Mutating an antibody Fv against a bacterial DUF433 protein

An arginine on a loop near the target's N-terminus is the most distinctive residue of this site: the starting antibody meets it with a salt bridge and with aromatic rings from both chains. The target is a bacterial DUF433 domain-containing protein, and the site continues from that loop across short strands to a helical face bearing tyrosines.

Target sequence: MSSAETTERVPIHTDADGVVRVASTRVTLDTIVAAFDAGATAEEIAQQYPSVALADVYSVITYYLRHQSDVCAYLQKRQQQAATVRQENERRFPPSGVRERLLARRR

Starting Fv: VH: QVQLVQSGAEVKKPGASVKVSCKASGYTSFLFDIHWVRQAPGQGLEWVGWINLALNQKFYAQKFRGRVTMTRDTSISTAYMELSRLRSDDTAVYYCARGIGEGRTLALAYWGRGTLVTVSS VL: QAVLTQPPSVSGAPGQRVTISCTGSSSNIGASDEVHWYQQLPGTAPKLLIYGNNKRPSGVPDRFSGSKSGTSASLAITGLQAEDEADYYCQSDVDGGYYAVFGGGTQLTVL

Co-folded model of the target and the binder:
Amino acid sequence: MSSAETTERVPIHTDADGVVRVASTRVTLDTIVAAFDAGATAEEIAQQYPSVALADVYSVITYYLRHQSDVCAYLQKRQQQAATVRQENERRFPPSGVRERLLARRR
Amino acid sequence: QVQLVQSGAEVKKPGASVKVSCKASGYTSFLFDIHWVRQAPGQGLEWVGWINLALNQKFYAQKFRGRVTMTRDTSISTAYMELSRLRSDDTAVYYCARGIGEGRTLALAYWGRGTLVTVSS
Amino acid sequence: QAVLTQPPSVSGAPGQRVTISCTGSSSNIGASDEVHWYQQLPGTAPKLLIYGNNKRPSGVPDRFSGSKSGTSASLAITGLQAEDEADYYCQSDVDGGYYAVFGGGTQLTVL
């Protein structure tokens, strides 16, 4: 009988940049969780991201539901990291020029 | 610039437990998978298991199930391996290692220096 | 415990080519199971030498190469040098890539 920290099969891997992706695809854990939380079914998610097998979508959703605190903590750190990268990019490549060009195109 | 820093050598008696730490440093180090591999004196490498620091996902080699517990503290990017009910044949250097981070591979690109655990009466 | 089979030792003279085999079964070196190789110098941690059957990490010379055929893998070292004297281990990613197993290790002696 194993301990309370039992082995669970979830088809995920962490890439070189620390991003958790599903199976051997580039689809992120973030993407699957966001779609599920927005009300998509596993079948709808698999249709939207056809590189991910339906069984893998179900496995990721099951893991998320059983380990919500760990997954949510990961997603929060991802958001914090994305904000930090955006601030560094905006310091190097100020968005005001890009924003002005986009706004000019709107009429 | 991945660096894995392990806790110091331990001497234990049979029946005790040992907890070895592995602190990961470098960019986004708290998100990586940490593997544990041991090597008894004069012997080969033996895979113990792995833990994902961010998601607390864990896999243990069948030989160690029921005796090993892998945990982590994400605030300090540290993984732990605890081995209970120690026997003299658990005497080994225990390495932590991190995956290369390319797709679904368990190739271990970065290694700690190892922690000698000696179990003697 | 399942262990991949490696010859206990191999030897070669400087400049020669040596190969080190890693033999398993369909359950531990199956069609989709990747094999990796490590070099371990005395008193040091292992170093990744080959991964994904045949890929070299940055900094590993091209005289090291890996291959996989059937349920066996092979590490080839050409232009053998004195510093290649070390222990070599194969690893297979098994059971859908969730577990790993190591070979028993091969001691390479440079004559």

None of these binders has been made or assayed, so every structure and binding effect here is a prediction. H: and L: mark the binder's heavy and light chains, and residues without a prefix belong to the target. Numbering runs sequentially along each chain and follows no antibody scheme. The starting Fv is the first running best.

1. Predicted affinity for H:T28N/H:Q57F: greatly improved. In CDR-H1, H:Thr28 only grazes the target, whereas H:Asn28 hydrogen bonds to Gln81 and the Asp17 backbone. In CDR-H2, the loosely placed H:Gln57 becomes a phenylalanine resting against Val10, Ile12 and Tyr63. An amide among polar groups and a ring on a hydrophobic patch both make chemical sense, though their contributions cannot be separated. Both mutations are carried forward.

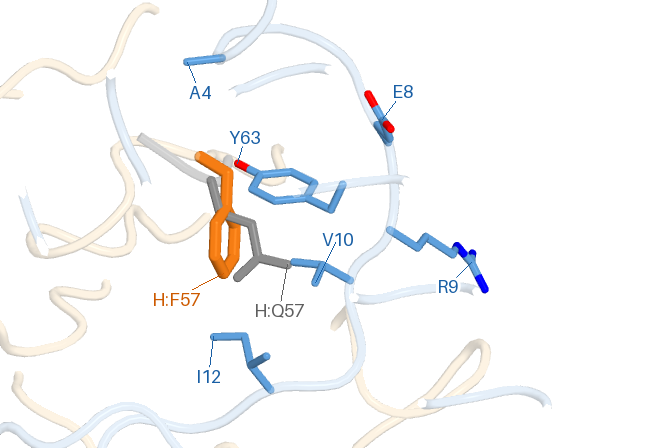
H:Q57F, with the old side chain in gray, the new one in orange and target residues including Val10, Ile12 and Tyr63 in blue. Throughout, dashed lines are the polar contacts of just the one model drawn; the text goes by what most predictions agree on, which may be fewer bonds.

2. Carrying H:N56Y/H:R104M, the binder is predicted to bind less well than the running best. H:Tyr56 only brushes Asp70, as the asparagine does. In CDR-H3, H:Met104 keeps the arginine's contacts with Pro11, Ala23 and Ser24 but gives up Ile12 and His13. The pose also shifts, and H:Ala54 leaves Tyr74, so the cost may be spread across the interface.

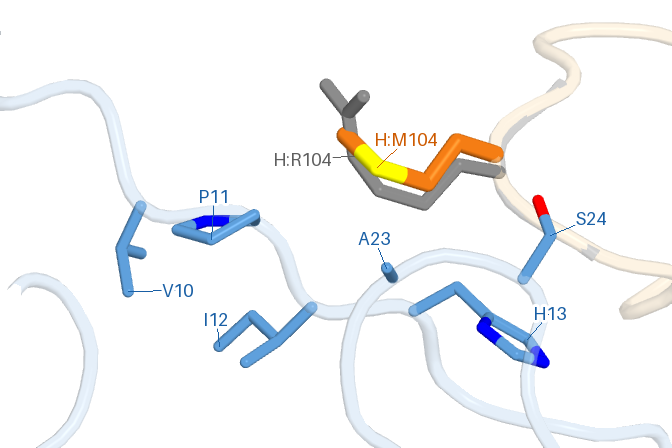
H:R104M beside target Pro11, Ile12, His13 and Ala23.

3. It seems from the model that H:N28H/L:Y98H, placed in the running best, is strongly unfavorable to binding. Both histidines preserve the hydrogen bonds of the residues they replace. However, L:His98 in CDR-L3 lacks the tyrosine's packing against Val10, while H:Phe57 also loses Val10 and H:Phe59 loses Arg9. Poorer coverage of this target loop is a plausible cause, despite new contacts at Thr6.

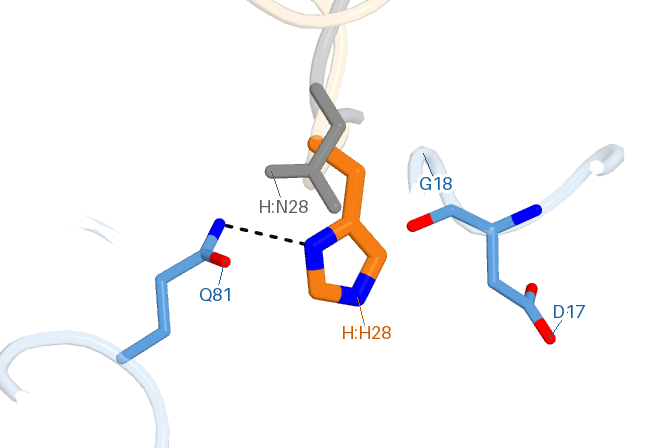
H:N28H with target Asp17, Gly18 and Gln81.

4. Computed affinity for H:L31N/L:I29L: improved. H:Leu31 in CDR-H1 lies against Gly18 and Tyr74; the asparagine gives up Tyr74 but stays on Gly18 and hydrogen bonds to its backbone. Glycine leaves its main chain accessible, which probably suits a short amide. L:29 in CDR-L1 has no lasting target contact before or after, although an indirect effect is possible. Both mutations join the running best.

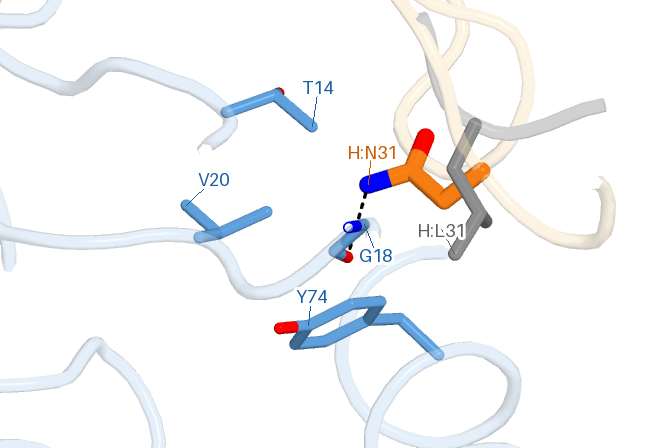
H:L31N near target Thr14, Gly18, Val20 and Tyr74.

5. With H:L55K/L:D95W, the binder is expected to be severely impaired relative to the running best. H:Leu55 in CDR-H2 sits among Val20, Val71 and Tyr74, and L:Asp95 in CDR-L3 forms the salt bridge to Arg9. The variant cannot be placed reliably, so its contacts are unknown. Pushing a charge into a hydrophobic patch and removing the arginine's acidic partner could each be costly.

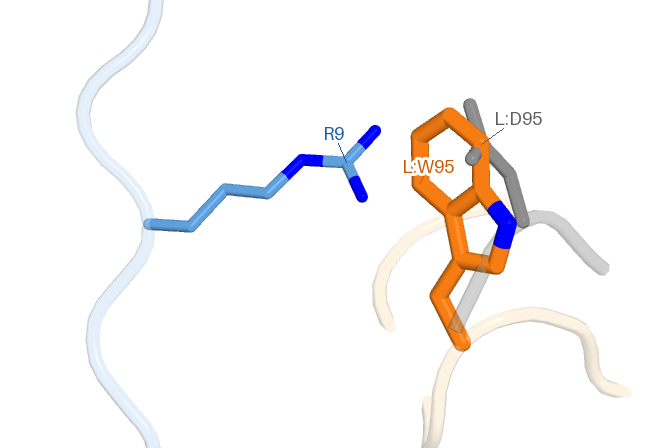
L:D95W beside target Arg9, with the variant laid onto the earlier design's pose.

6. Placed in the running best, H:G103S/L:Y98F appears unfavorable to modelled binding. H:Ser103 in CDR-H3 skims His13 and Ser24 just as the glycine does. L:Phe98 still covers Arg9 and Val10 but, lacking the hydroxyl, loses the hydrogen bond to the Val10 backbone. That loss may contribute, or the serine may cost the loop some useful flexibility.

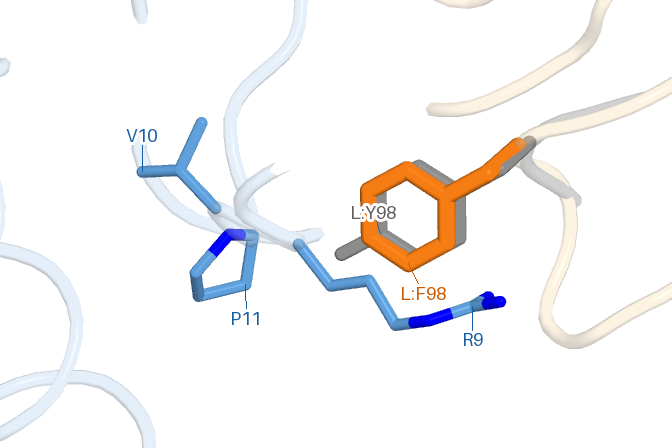
L:Y98F with target Arg9, Val10 and Pro11.

7. Predicted affinity for H:G103A/L:Y98M: essentially unaltered. Methionine also covers Arg9 and Val10 without the hydrogen bond, so neither that bond nor a ring looks indispensable. Here H:Ala103 settles against His13 and H:Asn56 engages Asp70, which may compensate. The running best stays as it is.

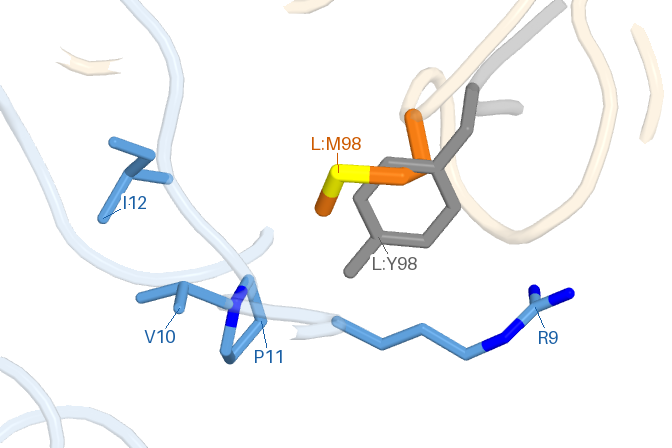
L:Y98M alongside target Arg9 through Ile12.

8. Carrying H:F57M/H:G101E, the binder falls behind the running best in computed binding. H:Met57 retains Val10 and Ile12 and adds Tyr63, while H:Glu101 in CDR-H3 presses against Asp15 and Ala16, which the glycine hardly reaches. Extra contact need not help: the glutamate puts an acid beside an acid, and repulsion may result. H:Asp33 also loses its hydrogen bond to Thr14.

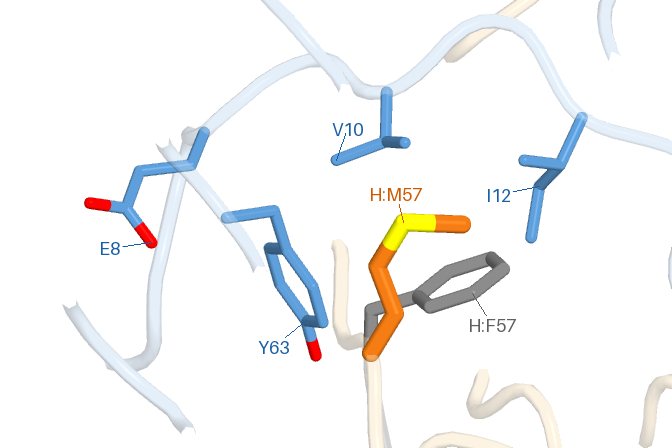
H:F57M among target Glu8, Val10, Ile12 and Tyr63.

9. The prediction suggests that H:N31L/H:R104F is highly unfavorable in the running best. Restoring H:Leu31 regains Tyr74 but removes the hydrogen bond to Gly18. H:Phe104 holds Pro11, Ile12 and Ala23, yet misses His13, as methionine does in variant 2. Both losses plausibly matter.

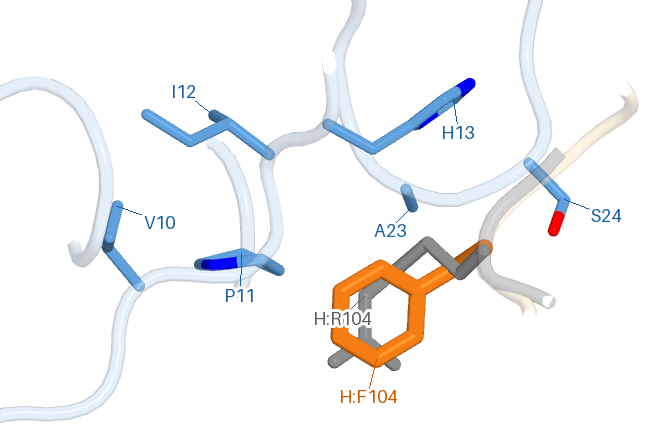
H:R104F near target Pro11, His13, Ala23 and Ser24.

10. Expected affinity for H:R104L/L:Y98Q: compromised. H:Leu104 gains contact with Arg9 and loses His13. L:Gln98 abandons Val10, lying against Glu8 and Arg9 and bonding to the Arg9 backbone. Meanwhile L:Asp95 loses its salt bridge, so the new contacts around Arg9 seem a poor exchange for the old ones.

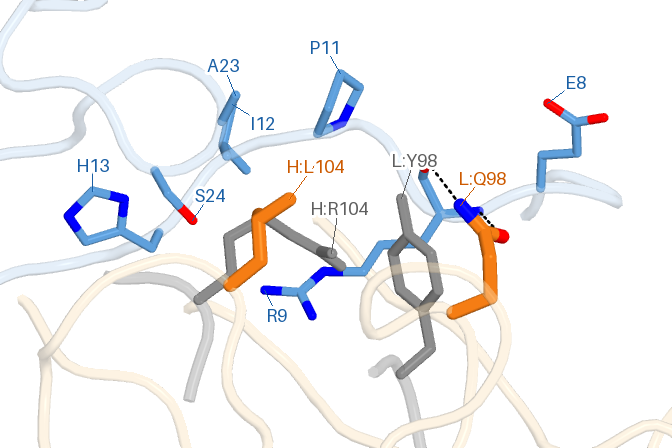
H:R104L/L:Y98Q with target Glu8, Arg9, Pro11, His13 and Ala23.

11. With H:N31G/L:Y98N, predicted binding is far weaker than in the running best. H:Gly31 makes a backbone hydrogen bond to Thr14 but has no side chain to offer Gly18. L:Asn98 keeps only Arg9, probably being too short to reach Val10. H:Asp33 and H:Asn52 both lose their hydrogen bonds to Thr14, and new packing by H:Phe32 apparently cannot make up for it.

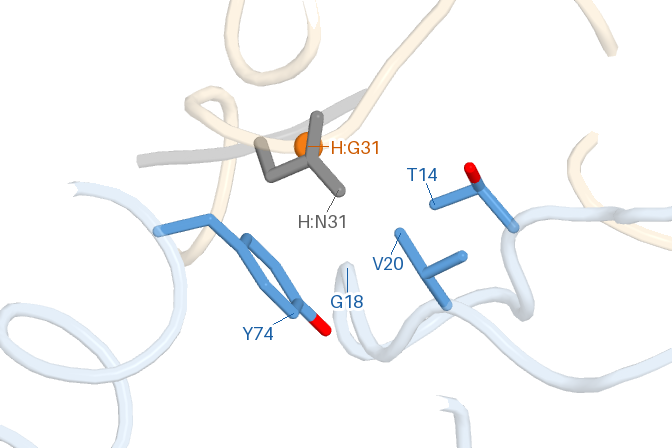
H:N31G beside target Thr14, Gly18 and Tyr74.

12. In the running best, H:G103L/H:R104Q seems very unfavorable to computed binding. The mutations put bulk at a glycine close to His13 and Ser24, and shorten the arginine that spans Pro11, Ile12, His13 and Ala23. No trustworthy pose emerges, so crowding or distortion of CDR-H3 is only a guess.

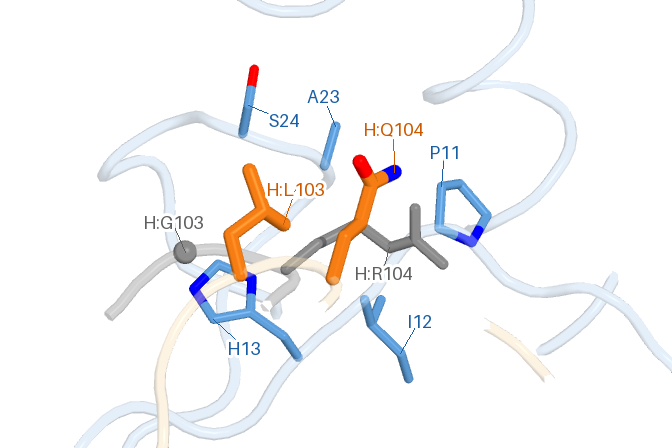
H:G103L/H:R104Q with target Pro11, Ile12, His13, Ala23 and Ser24.

13. Modelled affinity for H:L55F/H:R104A: badly compromised. H:Phe55 extends the leucine's packing to Ile12, Leu29, Tyr63 and Asp70, but loses its backbone hydrogen bond to Tyr63. H:Ala104 scarcely reaches the surface that the arginine covers. The truncation is an obvious suspect, though the ring may also be too large for its patch.

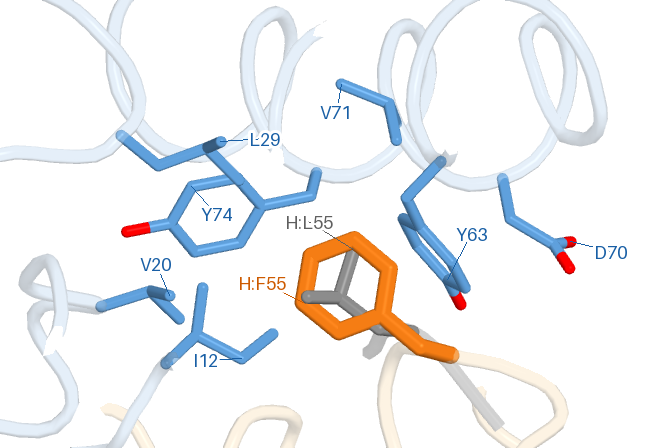
H:L55F among target Val20, Leu29, Tyr63, Val71 and Tyr74.

14. Carrying H:N28M/H:F57D, the binder is predicted to be impaired relative to the running best. H:Met28 loses the hydrogen bond to Gln81 and finds no stable replacement. H:Asp57 leaves Val10 and only grazes Ile12 and Tyr63, as one might expect of a short acid on a hydrophobic surface. This agrees with variant 1, again without separating the two positions.

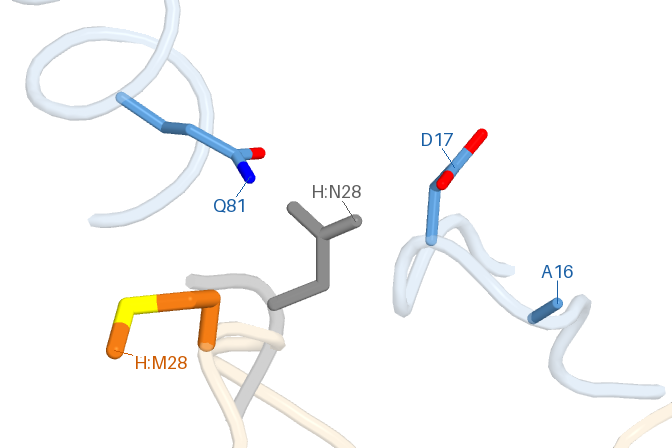
H:N28M near target Ala16, Asp17 and Gln81.

15. It seems that H:L55V/H:L108V, placed in the running best, is favorable to predicted binding. H:Val55 gives up Val20, keeps Val71 and Tyr74, and nestles against Tyr63 with its backbone hydrogen bond intact. Neighboring H:Asn56 gains hydrogen bonds to Tyr63 and Asp70, suggesting that the smaller side chain lets CDR-H2 sit closer. H:108 in CDR-H3 makes no lasting target contact as either residue, but could influence loop shape. Both mutations are kept.

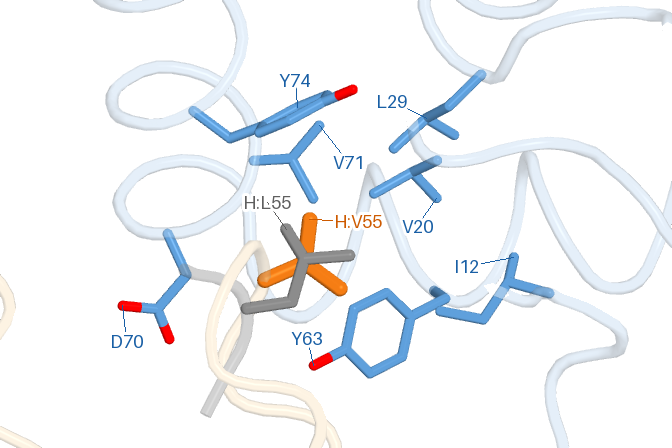
H:L55V with target Val20, Tyr63, Asp70, Val71 and Tyr74.

The best design overall is variant 15, which carries H:T28N/H:L31N/H:L55V/H:Q57F/H:L108V/L:I29L. It is predicted to bind far better than the starting Fv, and its interface is modelled with confidence.

Final Fv: VH: QVQLVQSGAEVKKPGASVKVSCKASGYNSFNFDIHWVRQAPGQGLEWVGWINLAVNFKFYAQKFRGRVTMTRDTSISTAYMELSRLRSDDTAVYYCARGIGEGRTLAVAYWGRGTLVTVSS VL: QAVLTQPPSVSGAPGQRVTISCTGSSSNLGASDEVHWYQQLPGTAPKLLIYGNNKRPSGVPDRFSGSKSGTSASLAITGLQAEDEADYYCQSDVDGGYYAVFGGGTQLTVL

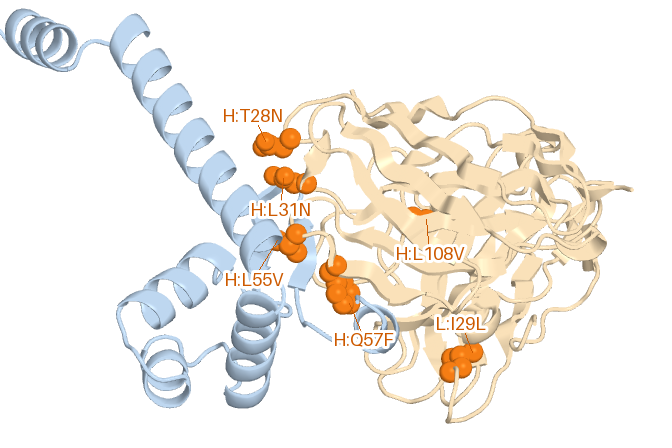
The final complex, with the target in pale blue, the binder in pale orange and side chains that differ from the start as orange spheres.

So what does this target want? On the helical face, the predictions favor a compact aliphatic residue at H:55, against Tyr63, Val71 and Tyr74, and phenylalanine at H:57, bridging Val10 and Tyr63. Nearby Asp70 takes a hydrogen bond from H:Asn56 and a salt bridge from framework H:Arg72. Along the strands they favor short amides, with H:Asn31 at Gly18 and H:Asn52 at Thr14. Asparagine is also the preferred choice at H:28, although its hydrogen bonds are not among the final design's main contacts.

Around Arg9, the predictions favor an acid at L:95 and a side chain at L:98 that covers both Arg9 and Val10. Tyrosine does this, and methionine is tolerated alongside H:Ala103. At H:104 they favor arginine, which reaches across His13 and Ala23.

They disfavor charge on the hydrophobic patches, an acid beside Asp15, smaller polar residues at L:98 and H:104 replacements that lose His13. Every variant changes two residues at once, so each of these preferences is an inference from paired mutations.